# Interface mutations in a minibinder against antibiotic biosynthesis monooxygenase

Target, antibiotic biosynthesis monooxygenase: MAYVVQAVWTARDGEESAVADIVRIITPLSRQEPGNLGYQAHVSTDDPRRFMIYEQYVDAAAFEAHRASAHFQKYVVGDCLARLASREVVAYEPLDP

Starting binder: NKMLEITEEKLEIIFGIIRIARDILEKGEYSEFDKKMAREFYFQVPFILKRNREAREEAEEKGIDDKELKSKMDKLEDVAKEALDSAKQIINN

Predicted complex (target, then binder):
């Protein structure tokens, strides 16, 4: 059963473009991970600072591997987190098997 | 030198973590986002350390004798401990 993650990142004022650029970089890298089933980023229609990333992994361990990846460490930990006002990450499993 | 470049990138990440953590600690008040960020740092530093140790083992296996690389790998070990300590202080307060 897939491991689904919804990440909501809200950029600090003036950091919107930098956060968007980072998300564009990590999207293809995340999609190339062996355990990734999908990775799609979205920007809010009413708040340009608010991003939502819909992520799917084969299991929780695959999500842990994503968080431990070199690209996550470089682009998220080393750059993006300091540009955010908030970050919420919640895991789900599919309701319909 | 690709291994040196990767090691320097890891150091920059750790220094950034230390800078952010110190800025938070100086505030004396920690938002929930500050604590969440510190928890992420505390989770991530061990992985960076593990990759550094794997790179050191690879350099030794290949007979790479580069003083600058060794010095930066040693430095990364030292500063990672500081990063963990700083993140833990934020998490626990």
């Amino acid at each position: 059963m897939a491991y689904v993650v919804q990440a909501v990142w809200t950029a600090r004022d003036g950091e919107e473009s930098a956060v968007a650029d980072i998300v564009r970089i990590i999207t293809p890298l995340s999609r190339q991970e062996p355990g990734n089933l999908g990775y799609q980023a979205h920007v809010s229609t009413d708040d340009p600072r608010r991003f939502m990333i819909y992520e799917q992994y084969v299991d929780a361990a695959a999500f842990e591997a994503h968080r431990a990846s070199a690209h996550f460490q470089k682009y998220v930990v080393g750059d993006c987190l300091a540009r955010l006002a908030s970050r919420e990450v919640v895991a789900y499993e599919p309701l319909d098997p | 030198n690709k291994m040196l470049e990767i090691t320097e990138e890891k150091l920059e990440i750790i220094f950034g973590i230390i800078r952010i953590a110190r800025d938070i600690l100086e505030k004396g008040e920690y938002s929930e986002f500050d604590k969440k960020m510190a928890r992420e740092f505390y989770f991530q530093v061990p992985f960076i350390l593990k990759r550094n140790r794997e790179a050191r083992e690879e350099a030794e296996e290949k007979g790479i004798d580069d003083k600058e690389l060794k010095s930066k790998m040693d430095k990364l070990e030292d500063v990672a401990k500081e990063a963990l300590d700083s993140a833990k202080q934020i998490i626990n307060n």

All structures and binding effects here were computed rather than measured, and only experiments could confirm them.

Step 1. F47→L/R51→Q changed helix 2 of the binder. F47 had rested on target A68, while R51 had touched target S69 and hydrogen-bonded to the A68 backbone and Q73. The predicted interface was far better than that of the start, and the variant became the running best. L47 still covered A68, Q51 kept the hydrogen bonds, and binder K10 gained a hydrogen bond to Q73. Smaller side chains may fit this helical patch more easily, though the gain cannot be assigned to either mutation alone.

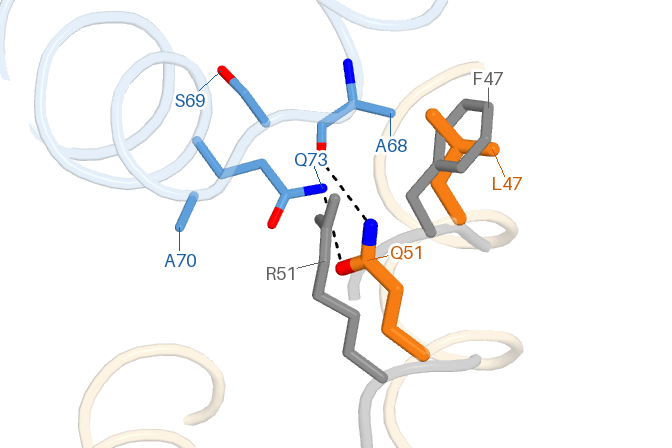
F47→L/R51→Q near target A68, S69 and Q73, with old side chains in gray, new ones in orange and target residues in blue. Throughout, dashed lines are the polar contacts of just the one model drawn; the text follows the consensus of the predictions, so the two can differ.

Step 2. I13→V shortened a helix 1 residue that had lain against target Q73, K74 and G78. Predicted affinity turned out higher, so the mutation was carried forward. V13 touched only Q73 in this model, and binder I48 regained contact with that same residue. Removing a methyl group may have let the helices settle more comfortably against the target.

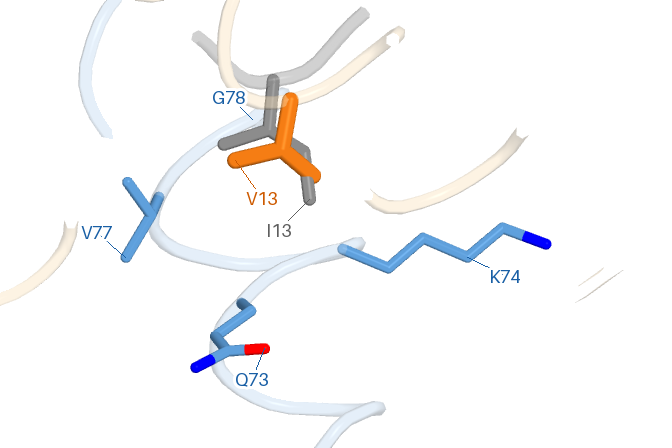
I13→V beside target Q73, K74, V77 and G78.

Step 3. E40→V replaced the helix 2 glutamate that had formed a salt bridge with target R67 and leaned on L81. With this mutation, the binder was predicted to bind far worse, and the running best stood. The variant could not be placed reliably on the target, so its contacts were unknown. Valine is short and uncharged, which makes loss of the pairing with R67 a plausible cause.

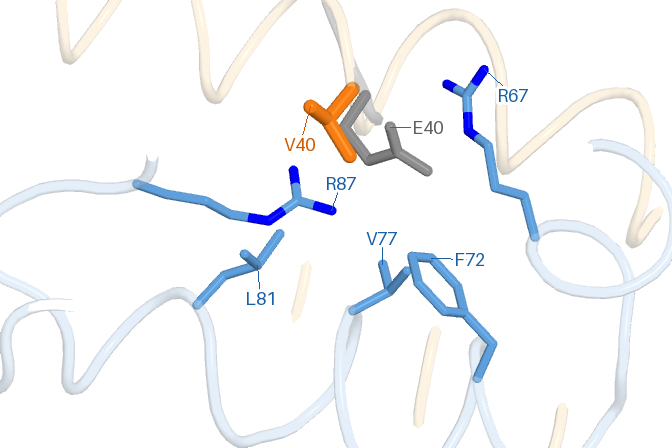
E40→V overlaid on the earlier design's pose, near target R67, F72 and L81.

Step 4. F33→A/L47→V trimmed two hydrophobic residues on helix 2. F33 had spread across target L84, A85, S86 and R87, where a loop runs into a strand, and L47 had touched target A68. The modelled interface was far worse than that of the running best, and the pair was dropped. No dependable binding arrangement emerged. Alanine could hardly cover the same surface as a phenyl ring, although the shorter residue at 47 may also have contributed.

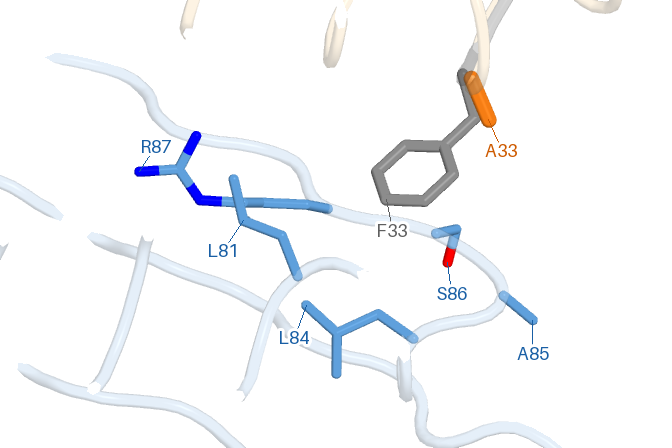
F33→A superimposed on the earlier design's pose, with target L81 and L84 through R87.

Step 5. I20→V/E40→R altered a helix 1 contact with target A82, along with the glutamate that had engaged target R67 and L81. Computed affinity came out far lower, and neither mutation was kept. The binder's position on the target was too uncertain to read contacts from. Arginine at 40 would put a positive charge beside R67, so repulsion is a reasonable suspect, but its effect was not separated from that of V20.

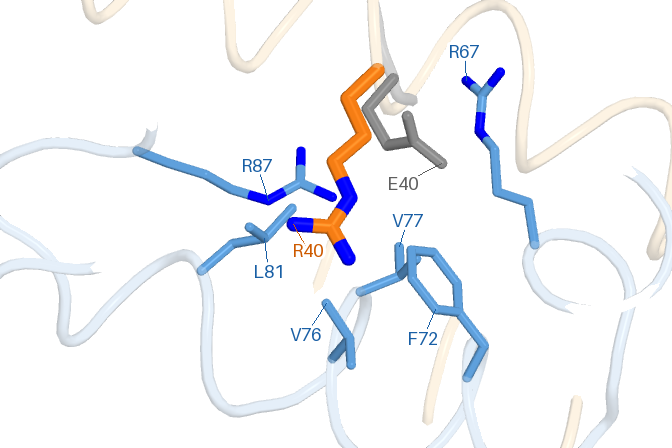
E40→R placed on the earlier design's pose, among target R67, L81 and R87.

Step 6. F43→D/Q51→S changed two helix 2 residues. F43 had lain against target R67, and Q51 had hydrogen-bonded to target Q73 and the A68 backbone. The resulting binder was expected to bind about equally well, so the running best stayed. D43 only grazed R67, S51 had no lasting contact, and binder K10 lost its bond to Q73, while binder M37 picked up target A82. These positions may be tolerant, or gains and losses may have cancelled.

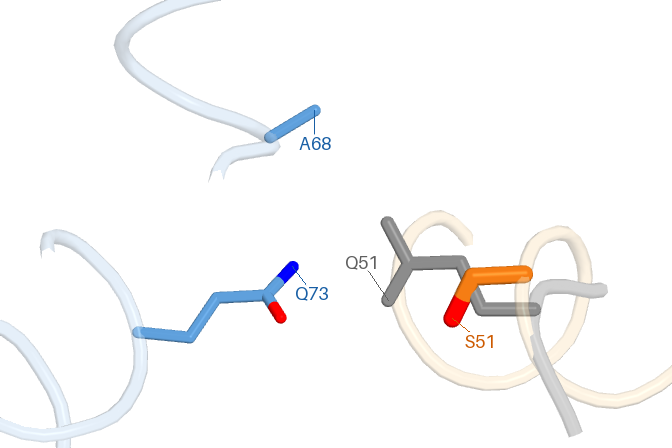
Q51→S near target A68 and Q73.

Step 7. E40→D/L47→P shortened the acid that had met target R67 and L81, and put proline where leucine had touched target A68. The predicted interface fell far below that of the running best, and the variant was set aside. Its bound geometry could not be trusted. Aspartate keeps the charge but may lack the reach, and proline tends to disrupt helices, so either mutation could have been responsible.

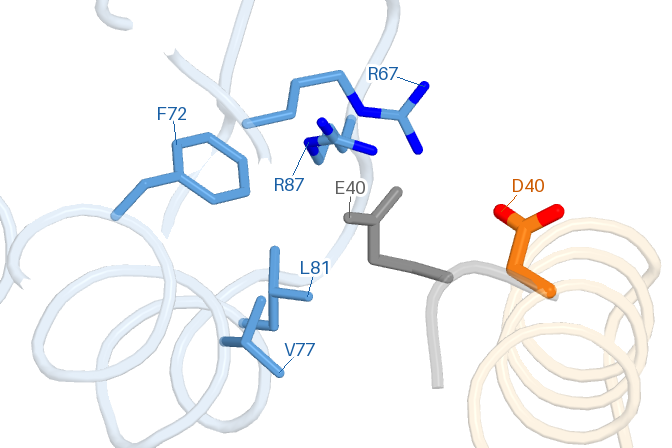
E40→D with target R67, F72, V77 and L81.

Step 8. F33→K exchanged the ring that had covered target L84 through R87 for a flexible, positively charged chain. Predicted affinity was far lower, and F33 was retained. The modelling gave no convincing placement for the variant. Because this mutation came alone, it showed that position 33 mattered in its own right. Lysine probably could not replace the broad packing face of the ring, and its charge may have been unwelcome near R87.

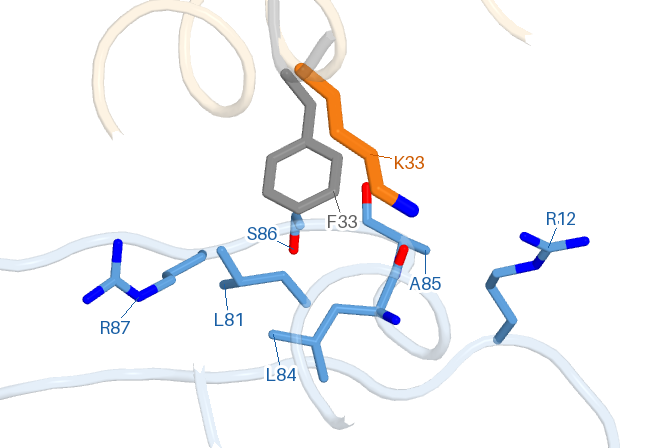
F33→K overlaid on the earlier design's pose, with target R12, L81 and L84 through R87.

Step 9. Q44→D changed a residue in the middle of helix 2 that had hydrogen-bonded to the target's R67 backbone and Q73 while touching V77. With aspartate there, the binder was predicted to bind far worse, and the mutation was discarded. D44 kept the V77 contact and formed a salt bridge with R67, but the original hydrogen bonds disappeared and binder E40 came away from target L81. The new charge pair apparently could not replace the longer glutamine, whose amide can both donate and accept hydrogen bonds.

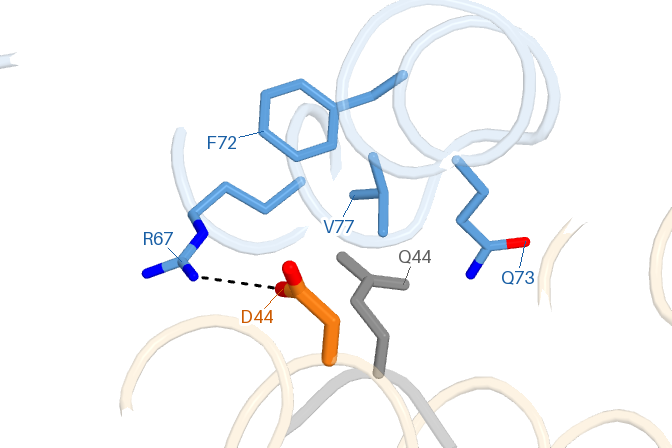
Q44→D among target R67, F72, Q73 and V77.

Step 10. F33→S/Q44→V removed both the ring lying over target L84 through R87 and the amide bonded to the target's R67 backbone and Q73. The computed interface was far poorer than that of the running best, which stayed in place. S33 merely brushed A85 and S86. V44 touched target Q73 and V77 without hydrogen bonds, and binder E40 gained contact with target F72. Lost ring packing and lost polar bonds probably both hurt, in line with the single mutations at these positions.

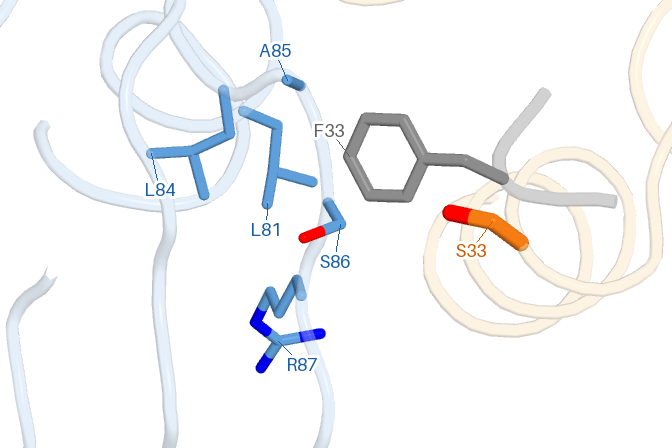
F33→S facing target L84, A85, S86 and R87.

Step 11. K36→N/Q44→L replaced the helix 2 lysine that had formed a salt bridge with target E88, together with the glutamine that had engaged target R67, Q73 and V77. Modelled affinity turned out far lower, so the pair was not kept. N36 made no consistent contact, and L44 touched only V77. Binder E40 also lost target L81, and binder Q51 lost its bond to the target's A68 backbone. Leucine is near glutamine in size, which again suggests that the amide mattered, though K36→N may have shared the blame.

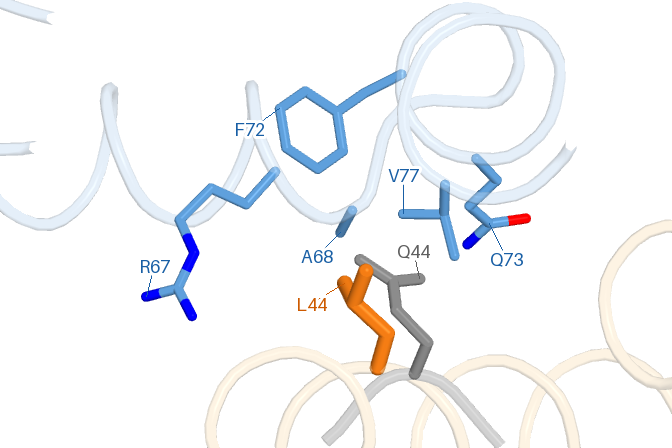
Q44→L near target R67, A68, Q73 and V77.

Step 12. G16→N/M37→I added a side chain at a helix 1 position with no stable target contact and swapped the helix 2 methionine that had rested on target L81. With both mutations, the binder was predicted to bind far better, and it became the running best. N16 lay against target G78 and hydrogen-bonded to its backbone, while I37 kept the L81 contact. A target glycine leaves its backbone accessible, which plausibly suited the small amide. The less flexible isoleucine may also have helped, and neither mutation was tested alone.

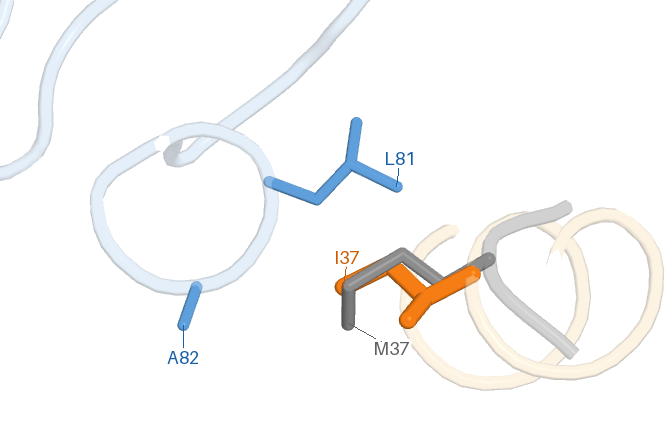
M37→I beside target L81 and A82.

Step 13. I20→A/K36→H changed the binder's contact with target A82 and its salt bridge to target E88. The predicted interface was about equal to that of the running best, which was retained. A20 scarcely reached A82, and binder I37 lost target L81. H36 traded the salt bridge for packing and a hydrogen bond with target R87. That new interaction may have offset the losses, or the lost contacts may have contributed little.

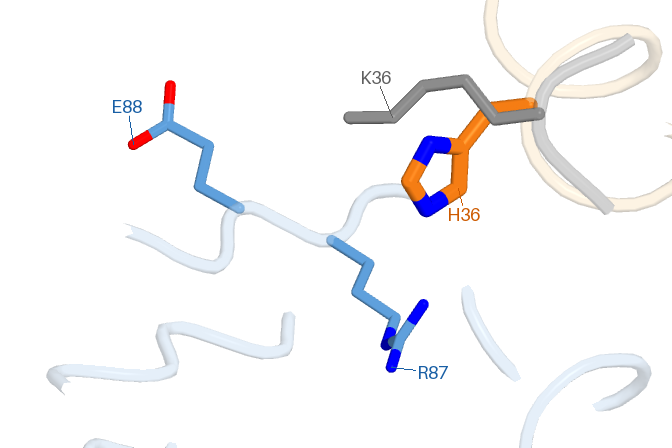
K36→H next to target R87 and E88.

Step 14. E9→Q neutralized a helix 1 glutamate that had lain against target K74 and formed a salt bridge with it. Expected affinity was essentially unchanged, and E9 stayed. Q9 still touched K74 and added a hydrogen bond to the backbone of target A70. The salt bridge was probably worth little, as is common for charge pairs that compete with water.

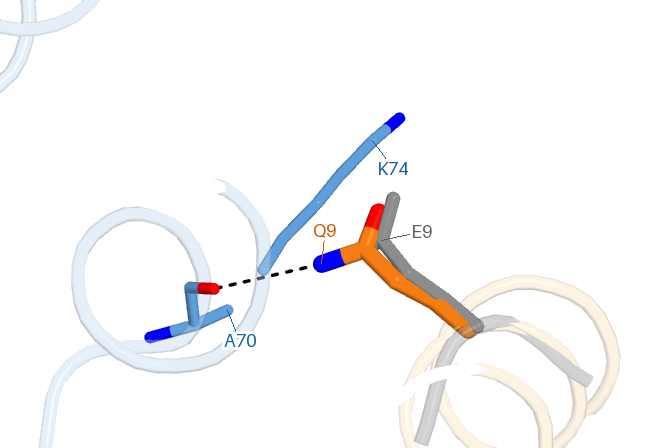
E9→Q near target A70 and K74.

Step 15. E9→A/L47→I cut back the side chain paired with target K74 and changed the branching of the one on target A68. This binder was predicted to bind about as well as the running best and did not replace it. A9 had no persistent contact, whereas I47 still sat on A68. The simplest reading is that position 9 contributed little and that either aliphatic residue suited position 47.

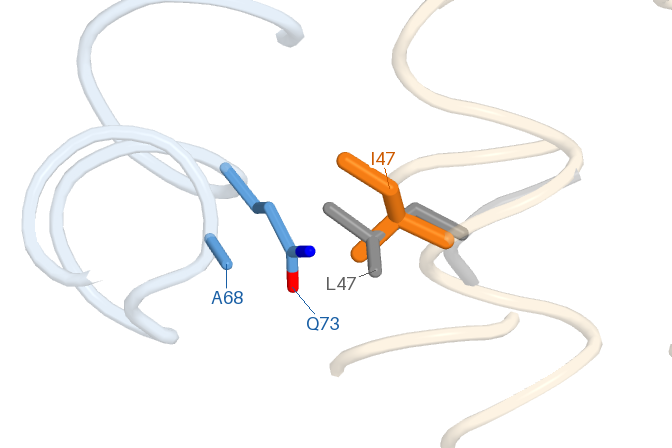
L47→I with target A68 and Q73.

Step 16. I20→S put a small polar residue where isoleucine had met target A82. The modelled interface was about level with that of the running best, so I20 was kept. S20 made only glancing contact with A82, and binder V13 lost a contact it had with target K74 in the running best. Together with the alanine in step 13, this suggests that packing at position 20 added little.

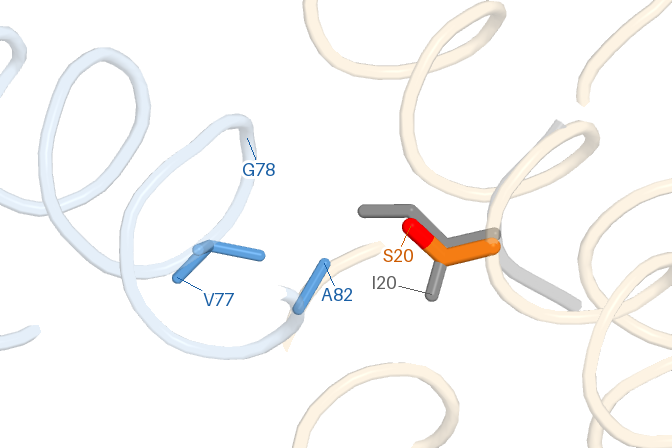
I20→S near target V77, G78 and A82.

The best design overall came from step 12. It carried I13→V/G16→N/M37→I/F47→L/R51→Q, had a confidently modelled interface and was predicted to bind far better than the start.

Final binder: NKMLEITEEKLEVIFNIIRIARDILEKGEYSEFDKKIAREFYFQVPLILKQNREAREEAEEKGIDDKELKSKMDKLEDVAKEALDSAKQIINN

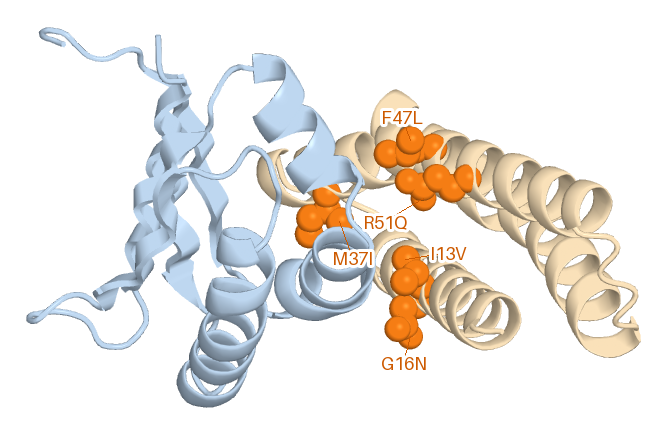
The final complex, with the target in pale blue, the binder in pale orange and side chains that differ from the start as orange spheres.

For this target, the predictions favored an interface built around binder F33, E40 and Q44 on helix 2. That means a broad aromatic ring over target L84 through R87, a long acidic side chain reaching target R67, and an amide that can hydrogen-bond to the R67 backbone and Q73. Each position had a single mutation that sharply lowered predicted binding. Binder I17 and F41 on target V77, and binder I48 on target Q73, added packing but were never varied.

Around that core, the predictions favored a compact valine at binder position 13. They also favored two pairs of binder residues: N16 with I37, against target G78 and L81, and L47 with Q51, around target A68 and Q73. Binder positions 9 and 20 were forgiving, and H36, D43, I47 and S51 were tolerated in the combinations tried. The predictions argued against small or positively charged residues at 33, giving up glutamate at 40, and acidic or purely hydrophobic replacements at 44. Proline within helix 2 is also best avoided on general grounds, although it was never tested alone.